# Editing an antibody against a Paraburkholderia SRPBCC protein

The surface this antibody Fv covers is mostly helical, with neighbouring strands and loops, and it mixes charged side chains with nonpolar ones. It belongs to an SRPBCC family protein from Paraburkholderia.

Target: MATVYRDISVEAAAEDVWAALRDPANVAQVFAGVLTEARMENDVRWVTFADGTVIEERVIGVDDAHMRLAYTVGGGRFEHHHATLQVMQDSPQRCRVVWISDFKPDERIQMAEPLTDAGCAALKRNLARR

Starting antibody: VH: QITLKESGPTLVKPTQTLTLTCTVSGFSLTDNDVNWIRQPPGKALEWLGVIRISGNTYYNAAFMSRLTITKDNSKNQVVLTMNNMDPVDTATYYCARSRLLAFQVVFDYWGQGTLVTVSS VL: DIQMTQSPSSLSASVGDRVTITCKASQDIENFLAWYQQKPGKAPKLLIYDASKRATGVPDRFSGSGYGTDFTFTISSLQPEDIATYFCQQLYSLPFTFGQGTKLEIK

A model of the two together, with the target as the first chain:
């Protein structure tokens, strides 16, 4: 099993960041600059990247008590995949977003790491207050 | 126009520290990763490491104990530091941009390279 | 580390010839393979990524194929400006590794 673990600081209140993240259909706005569009039906979303690549993701759960969203990437890119985004408050005006992805085969880390790094940059940029 | 250019000393004595600077133009280090690669005379290219947009680094285990890659996004510079140089480290050193296309890493632009000779 | 074995090490061909260079990986790398052209004193240039996709601006006489361990790079009709060293790279796992190159010359 390979893991990508990122813990990024976001200059915004935890509840505002969670409000944006907790709506799975809002993913293209949250990741603007990386994603160009998204479509969601039931618990599945299709996200489109700038090069036209479409990725299917199944939303496993949204946990408001822990400000945690869980999802899996489908479509045969992984043998197994599970990821979570969790918001943790630091102060009234600052929080952290903890993004953990566990997957097989381990070699998918070559795709997963740069994508996660781009996603972290987008989160930090797009979710910072005003 | 996207360019990368390596600069630094061309002659280094054994045990000294090599410092090379990659100066980039036409793209931002906040949106693109940069790799260091070298080619010893008559041998295959060797990947040394990468610095990601986040500032995180990953190194080839063979060089990890003596290798540091840093960057300054505002100066468009990526710096390679390699300690304890040895004559076997004589090579042409390149920096290269990497990014994802169709979810695969590609090294789409390379610098021209700089030859570093390590000798007494 | 994944070893990349490239053949031939050098090749001489005439303008208009079909040229084929092969690259073999020591383990399955799926399609995580790139091909580069490097002319003397110049930066390497990306030609092919994902084993078979041409990079932007690369002429269609350049092509690649393969999956798993065996990969082929082809120039369909050799041009005088194609004199260069060509090399493959696996991007499947760290450390990324390269073939030793094929020096292409015109007869």
């Amino acid at each position: 099993m390979a893991t990508v673990y990122r813990d990024i600081s976001v200059e915004a209140a935890a509840e505002d960041v969670w409000a944006a993240l907790r709506d799975p259909a809002n993913v293209a706005q949250v990741f603007a600059g990386v994603l160009t569009e998204a479509r969601m039906e039931n618990d599945v979303r299709w996200v489109t990247f700038a090069d036209g690549t479409v990725i299917e993701e199944r939303v496993i759960g949204v946990d408001d008590a822990h400000m945690r969203l869980a999802y899996t990437v489908g479509g045969g890119r992984f043998e197994h995949h599970h990821a979570t985004l969790q918001v943790m408050q630091d102060s009234p005006q600052r929080c952290r977003v903890v993004w953990i992805s566990d997957f097989k085969p381990d070699e998918r880390i070559q795709m997963a790491e740069p994508l996660t790094d781009a996603g972290c940059a987008a989160l930090k940029r797009n979710l910072a207050r005003r | 126009q996207i360019t990368l250019k390596e600069s630094g000393p061309t002659l280094v004595k054994p045990t000294q520290t090599l410092t090379l600077t990659c100066t980039v133009s036409g793209f931002s280090l906040t949106d693109n990763d940069v790799n260091w690669i070298r080619q010893p005379p008559g041998k295959a290219l060797e990947w040394l490491g990468v610095i990601r947009i986040s500032g995180n680094t990953y190194y080839n285990a063979a060089f990890m104990s003596r290798l540091t890659i840093t960057k300054d996004n505002s100066k468009n510079q990526v710096v390679l530091t390699m300690n304890n140089m040895d004559p076997v480290d004589t090579a042409t050193y390149y920096c290269a941009r990497s990014r994802l296309l169709a979810f695969q890493v590609v090294f789409d632009y390379w610098g021209q390279g700089t030859l570093v000779t390590v000798s007494s | 580390d994944i070893q990349m074995t490239q053949s031939p090490s050098s090749l001489s061909a005439s303008v208009g010839d079909r040229v084929t260079i092969t690259c073999k990986a020591s383990q399955d790398i799926e399609n995580f393979l790139a091909w580069y052209q490097q002319k003397p004193g110049k930066a390497p240039k990306l030609l092919i990524y994902d084993a078979s996709k041409r990079a932007t601006g690369v002429p269609d006489r350049f092509s690649g194929s393969g999956y798993g361990t065996d990969f082929t790079f082809t120039i369909s009709s050799l041009q005088p400006e194609d004199i260069a060293t060509y090399f493959c790279q696996q991007l499947y796992s760290l450390p990324f590794t390269f073939g030793q190159g094929t020096k292409l010359e015109i007869k």

Every structure here, and every gain, loss or tie, is computed rather than measured. Each candidate is built on the best design so far, called the template, and compared with it. Antibody residues are marked heavy or light and numbered sequentially along each chain; unmarked residues are the target's.

## 1. Light Y92N

What happens when asparagine replaces a tyrosine in CDR-L3?

Prediction: The candidate scores above the start and becomes the template. Light Asn92 rests against Glu107, as tyrosine does, and adds a hydrogen bond to Arg108. Light Asn31, Phe32 and Asp50 also engage Arg77, suggesting that the smaller residue lets the light chain settle closer.

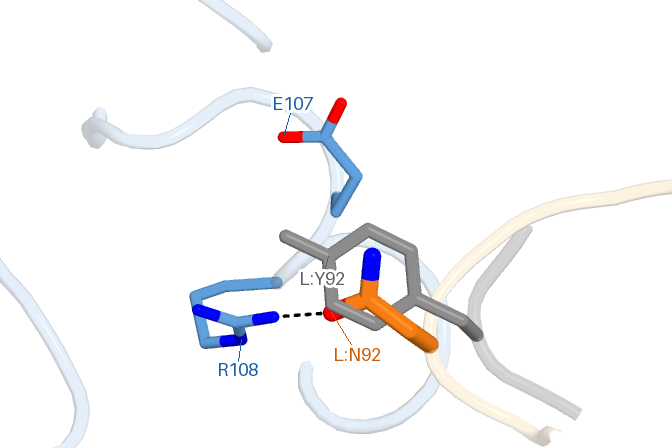
Light Y92N, with the old side chain gray, the new one orange, and target Glu107 and Arg108 blue. Only one of the repeated predictions is pictured each time, with dashes for its possible hydrogen bonds; the text goes by what most predictions agree on, which may be fewer bonds.

## 2. Light F32N

How does asparagine fare in place of a CDR-L1 ring?

Prediction: It scores far below the template. Light Phe32 lies against Arg77 and Arg108, plausibly giving both a broad, flat support. The edited antibody has no reliable modelled placement, so its contacts cannot be read.

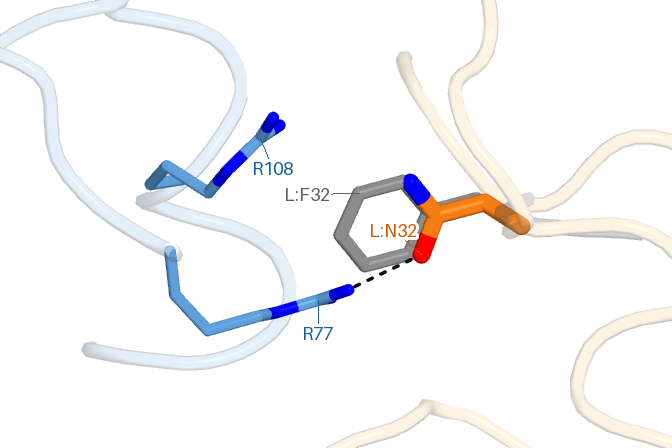
Light F32N beside target Arg77 and Arg108.

## 3. Light F96M

What if a CDR-L3 phenylalanine becomes a flexible methionine?

Prediction: Binding is less likely, by the model. Light Phe96 presses against Gln110, which methionine only grazes. The rigid ring seems to fill this space better, and it stays.

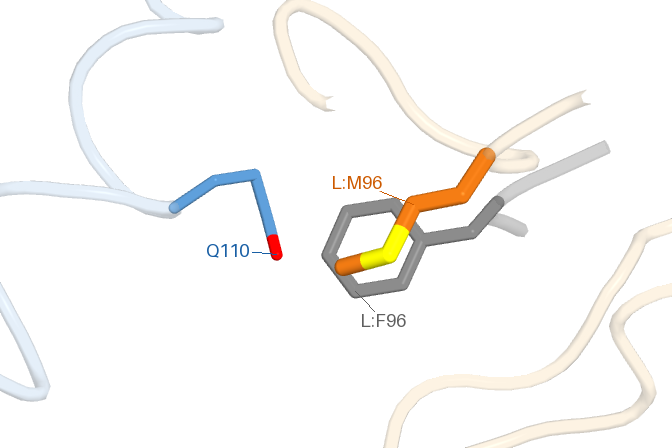
Light F96M beside target Gln110.

## 4. Heavy F103L

What does leucine do in place of phenylalanine in CDR-H3?

Prediction: This candidate scores above the template and replaces it. Heavy Leu103 keeps the ring's contacts with Phe49, Ile55 and Met111 but gives up Thr53 and Leu115. It may fit this nonpolar patch more comfortably, though the contacts alone do not explain the gain.

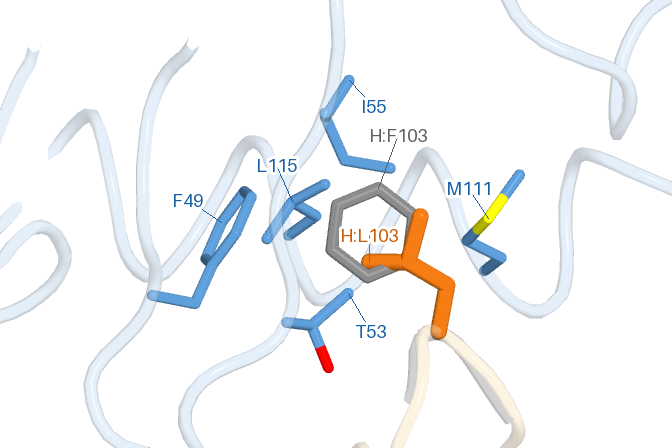
Heavy F103L among target Phe49, Thr53, Ile55, Met111 and Leu115.

## 5. Heavy A102S

Does a hydroxyl next door make a difference?

Prediction: The candidate scores about level, and alanine stays. Heavy Ala102 hydrogen-bonds through its backbone to Asp51 and Arg77. Serine keeps only the Asp51 bond, which makes no use of its hydroxyl.

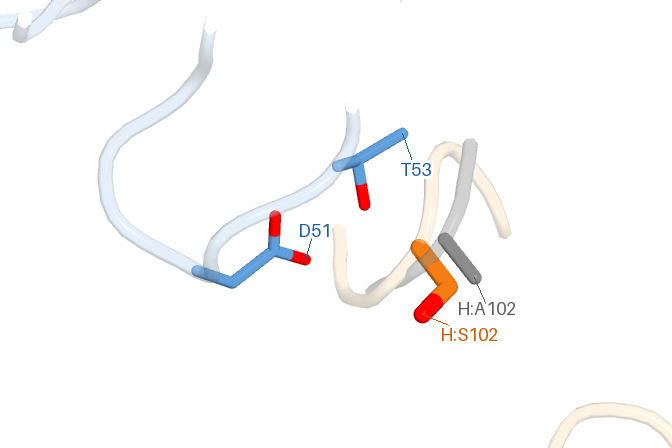
Heavy A102S near target Asp51 and Thr53.

## 6. Light S93H

What follows when a CDR-L3 serine grows into histidine?

Prediction: It scores below the template. Light Ser93 only brushes Glu107 and Gln110. Histidine leans on Glu107, but light Asn31 loses its bond to Arg77 and light Phe96 leaves Gln110, so the bulk may unsettle its neighbours.

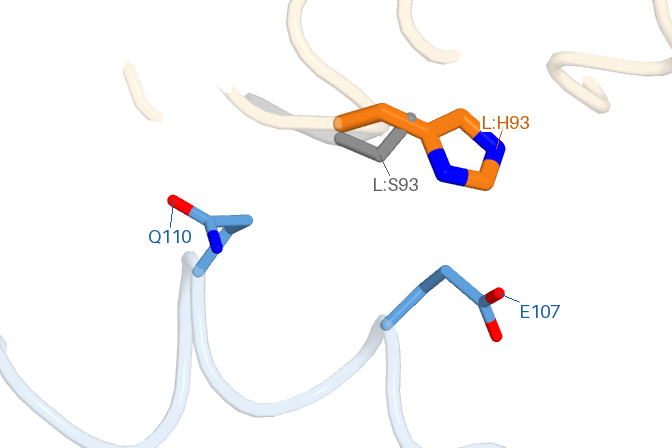
Light S93H near target Glu107 and Gln110.

## 7. Heavy R52Y and Y58K

What if the ring and the positive charge in CDR-H2 trade places?

Prediction: The pair is more likely to bind, by the model, and both edits enter the template. The salt bridge to Glu113 passes from heavy Arg52 to heavy Lys58, replacing the old tyrosine's hydrogen bond and packing. Heavy Tyr52 lies against Glu113 and Pro114. Among other shifts, heavy Ser54 bonds to Asp117 and light Glu30 pairs with Arg77. Neither edit can take the credit alone.

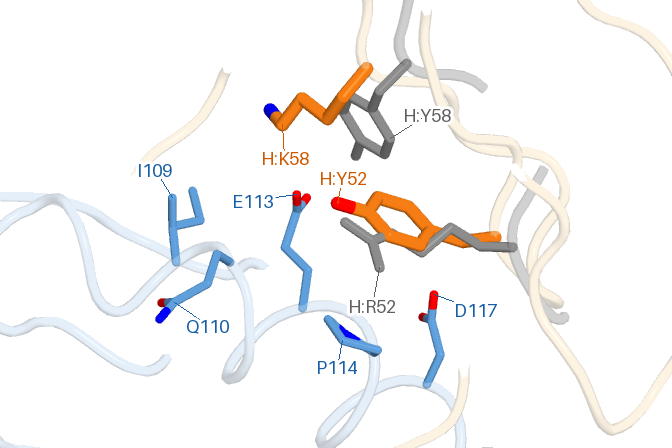
Heavy R52Y and Y58K with target Ile109, Gln110, Glu113, Pro114 and Asp117.

## 8. Heavy Y52M

How does methionine compare with that new tyrosine?

Prediction: They roughly tie, so tyrosine remains. Methionine holds Glu113 but releases Pro114, and heavy Ser54 loses its Asp117 bond. Gains elsewhere, such as heavy Leu103 against Met111, may compensate.

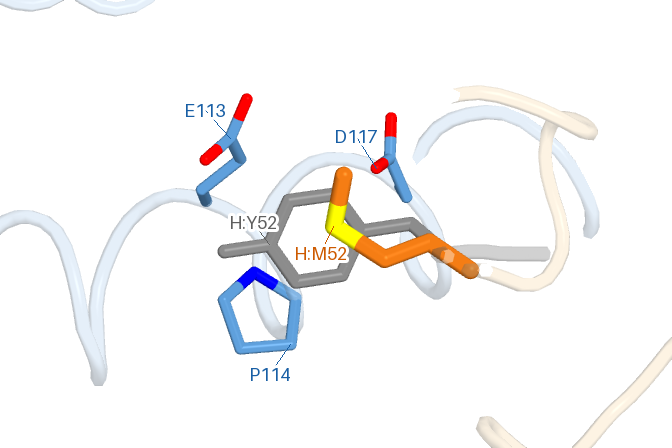
Heavy Y52M near target Glu113, Pro114 and Asp117.

## 9. Light N92L

What happens when leucine, similar in size but nonpolar, replaces light Asn92?

Prediction: The model finds binding far less likely. Asparagine makes backbone hydrogen bonds with Arg108 and Gln110, plus a further bond to Arg108; leucine merely sits against Glu107. Light Glu30, Asn31 and Phe32 all lose Arg77, suggesting that this position helps seat CDR-L1.

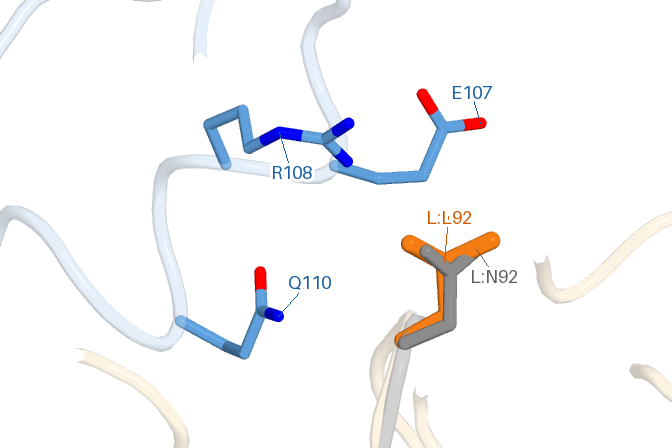
Light N92L with target Glu107, Arg108 and Gln110.

## 10. Light N31D

What does another negative charge do in CDR-L1?

Prediction: The candidate scores above the template and takes over. The hydrogen bond from light Asn31 to Arg77 becomes a salt bridge. Light Asp50 loses its own bridge to that arginine, so the new aspartate may be the better placed partner.

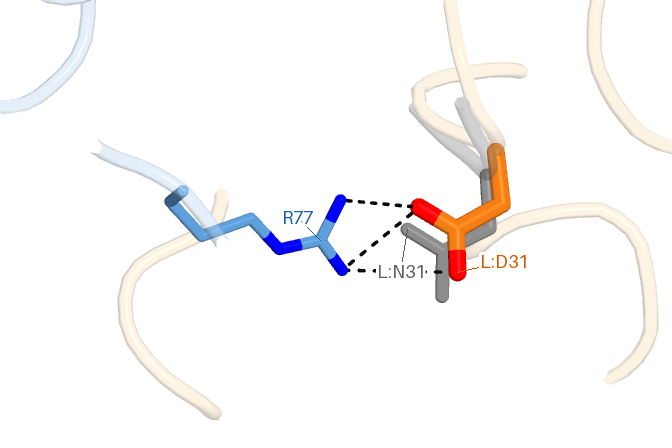
Light N31D beside target Arg77.

## 11. Light S93E

And what does a negative charge do in CDR-L3?

Prediction: This one scores below the template. Where serine hardly meets Glu107, glutamate crowds against it, and the like charges probably repel. Heavy Ile53 also loses touch with Ala118.

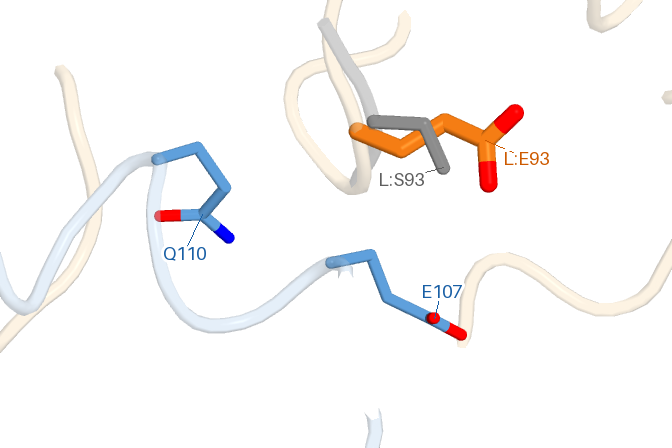
Light S93E near target Glu107 and Gln110.

## 12. Heavy K58T

What if heavy Lys58 becomes a short, neutral threonine?

Prediction: Binding is about as likely, by the model, and lysine stays. The Glu113 salt bridge fades to a glancing contact, while heavy Ile53 and Ser54 exchange packing against Asp117 for backbone hydrogen bonds to it. These may offset the loss.

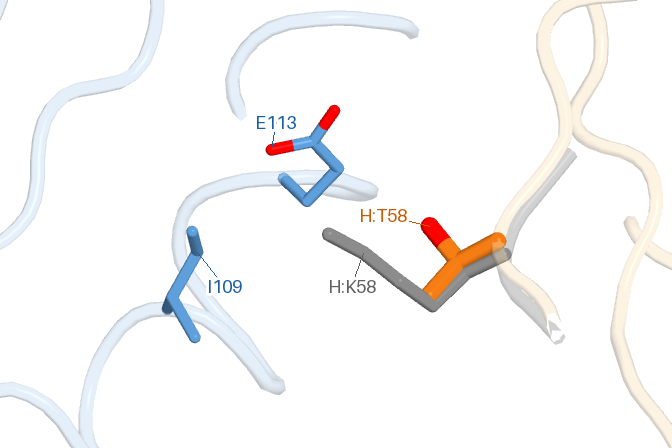
Heavy K58T near target Ile109 and Glu113.

## 13. Light N92D

How does aspartate compare with light Asn92?

Prediction: It scores about even, leaving the template unchanged. The backbone bonds to Arg108 and Gln110 persist, and the other Arg108 bond becomes a salt bridge. A compact polar shape seems to matter more than charge.

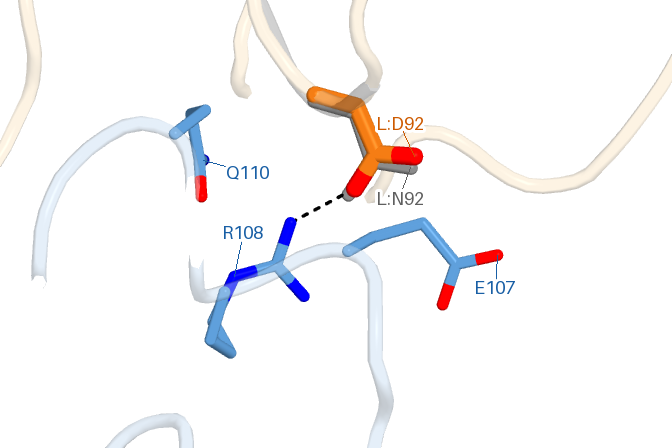
Light N92D with target Glu107, Arg108 and Gln110.

## 14. Light N92L

How does leucine fare here now that the template carries light Asp31?

Prediction: Again it scores far below. Asparagine's hydrogen bonds give way to faint contacts with Glu107, Arg108 and Gln110. The disturbance spreads: light Glu30 loses Arg77, light Leu94 loses Gln110, and heavy Tyr52 loses Glu113.

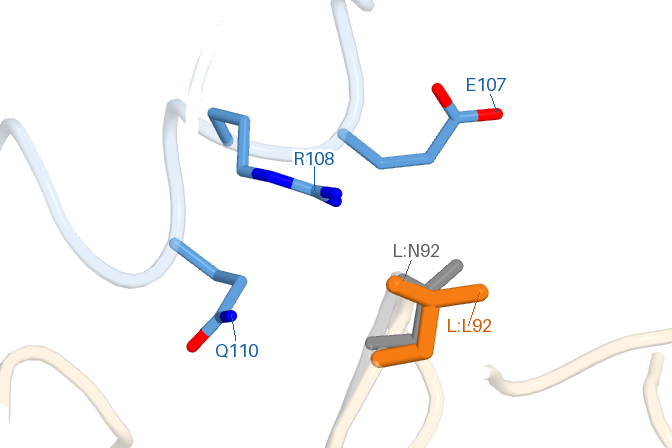
Light N92L beside target Glu107, Arg108 and Gln110.

## 15. Light D31E and F96S

What comes of lengthening one acid while swapping a ring for serine?

Prediction: Together the edits score below the template. Neither new residue holds a steady contact, so their predecessors' Arg77 salt bridge and Gln110 packing disappear. Light Asn92 also loses its backbone bonds. The cost cannot be divided between the edits.

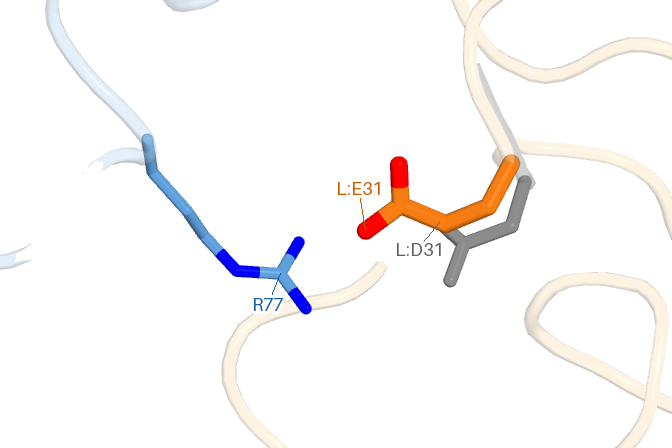
Light D31E beside target Arg77.

## 16. Heavy L101W

What happens when a CDR-H3 leucine becomes tryptophan?

Prediction: The candidate is far less likely to bind, by the model. Heavy Leu101 scarcely reaches Asp51, whereas tryptophan contacts Phe49, Asp51 and Leu115. But the antibody shifts, and CDR-H2 loses contacts with Glu113 and Asp117. Making room for the large ring apparently costs more than it brings.

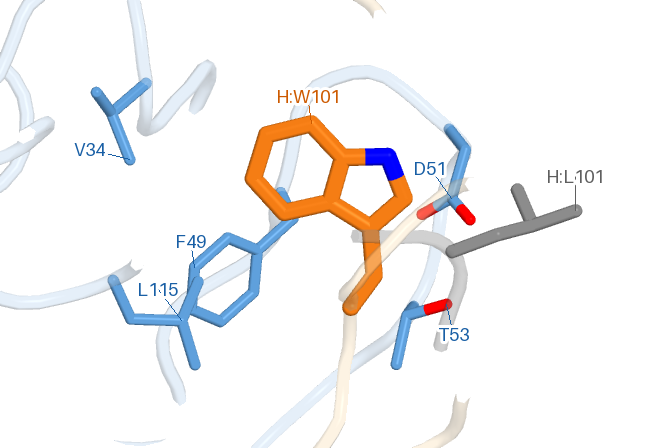
Heavy L101W among target Val34, Phe49, Asp51, Thr53 and Leu115.

## What this target wants

The best design scores far above the start and carries light N31D and Y92N with heavy R52Y, Y58K and F103L.

Final antibody: VH: QITLKESGPTLVKPTQTLTLTCTVSGFSLTDNDVNWIRQPPGKALEWLGVIYISGNTKYNAAFMSRLTITKDNSKNQVVLTMNNMDPVDTATYYCARSRLLALQVVFDYWGQGTLVTVSS VL: DIQMTQSPSSLSASVGDRVTITCKASQDIEDFLAWYQQKPGKAPKLLIYDASKRATGVPDRFSGSGYGTDFTFTISSLQPEDIATYFCQQLNSLPFTFGQGTKLEIK

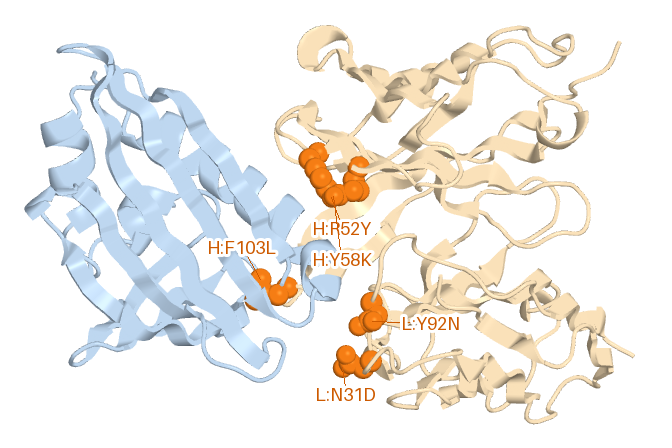
The final complex, with the target pale blue, the binder pale orange and the changed side chains as orange spheres.

On the light chain, the predictions favor meeting Arg77 and Arg108 with acids and a ring: light Glu30, Asp31 and Phe32. Light position 92 does best with a compact hydrogen-bonding residue, asparagine or aspartate, and light Phe96 suits Gln110.

On the heavy chain, they favor leucine over phenylalanine at position 103, against Phe49, Ile55 and Leu115, with heavy Leu100 covering adjacent nonpolar surface. Heavy Tyr52, Ile53, Ser54 and Lys58 line the helix around Glu113 and Asp117. This region allows some freedom, tolerating methionine at heavy 52 or threonine at heavy 58.

The predictions disfavor leucine at light 92, histidine or glutamate at light 93, tryptophan at heavy 101, and the tested replacements for the rings at light 32 and 96. A larger side chain can gain contacts locally while costing others across the interface.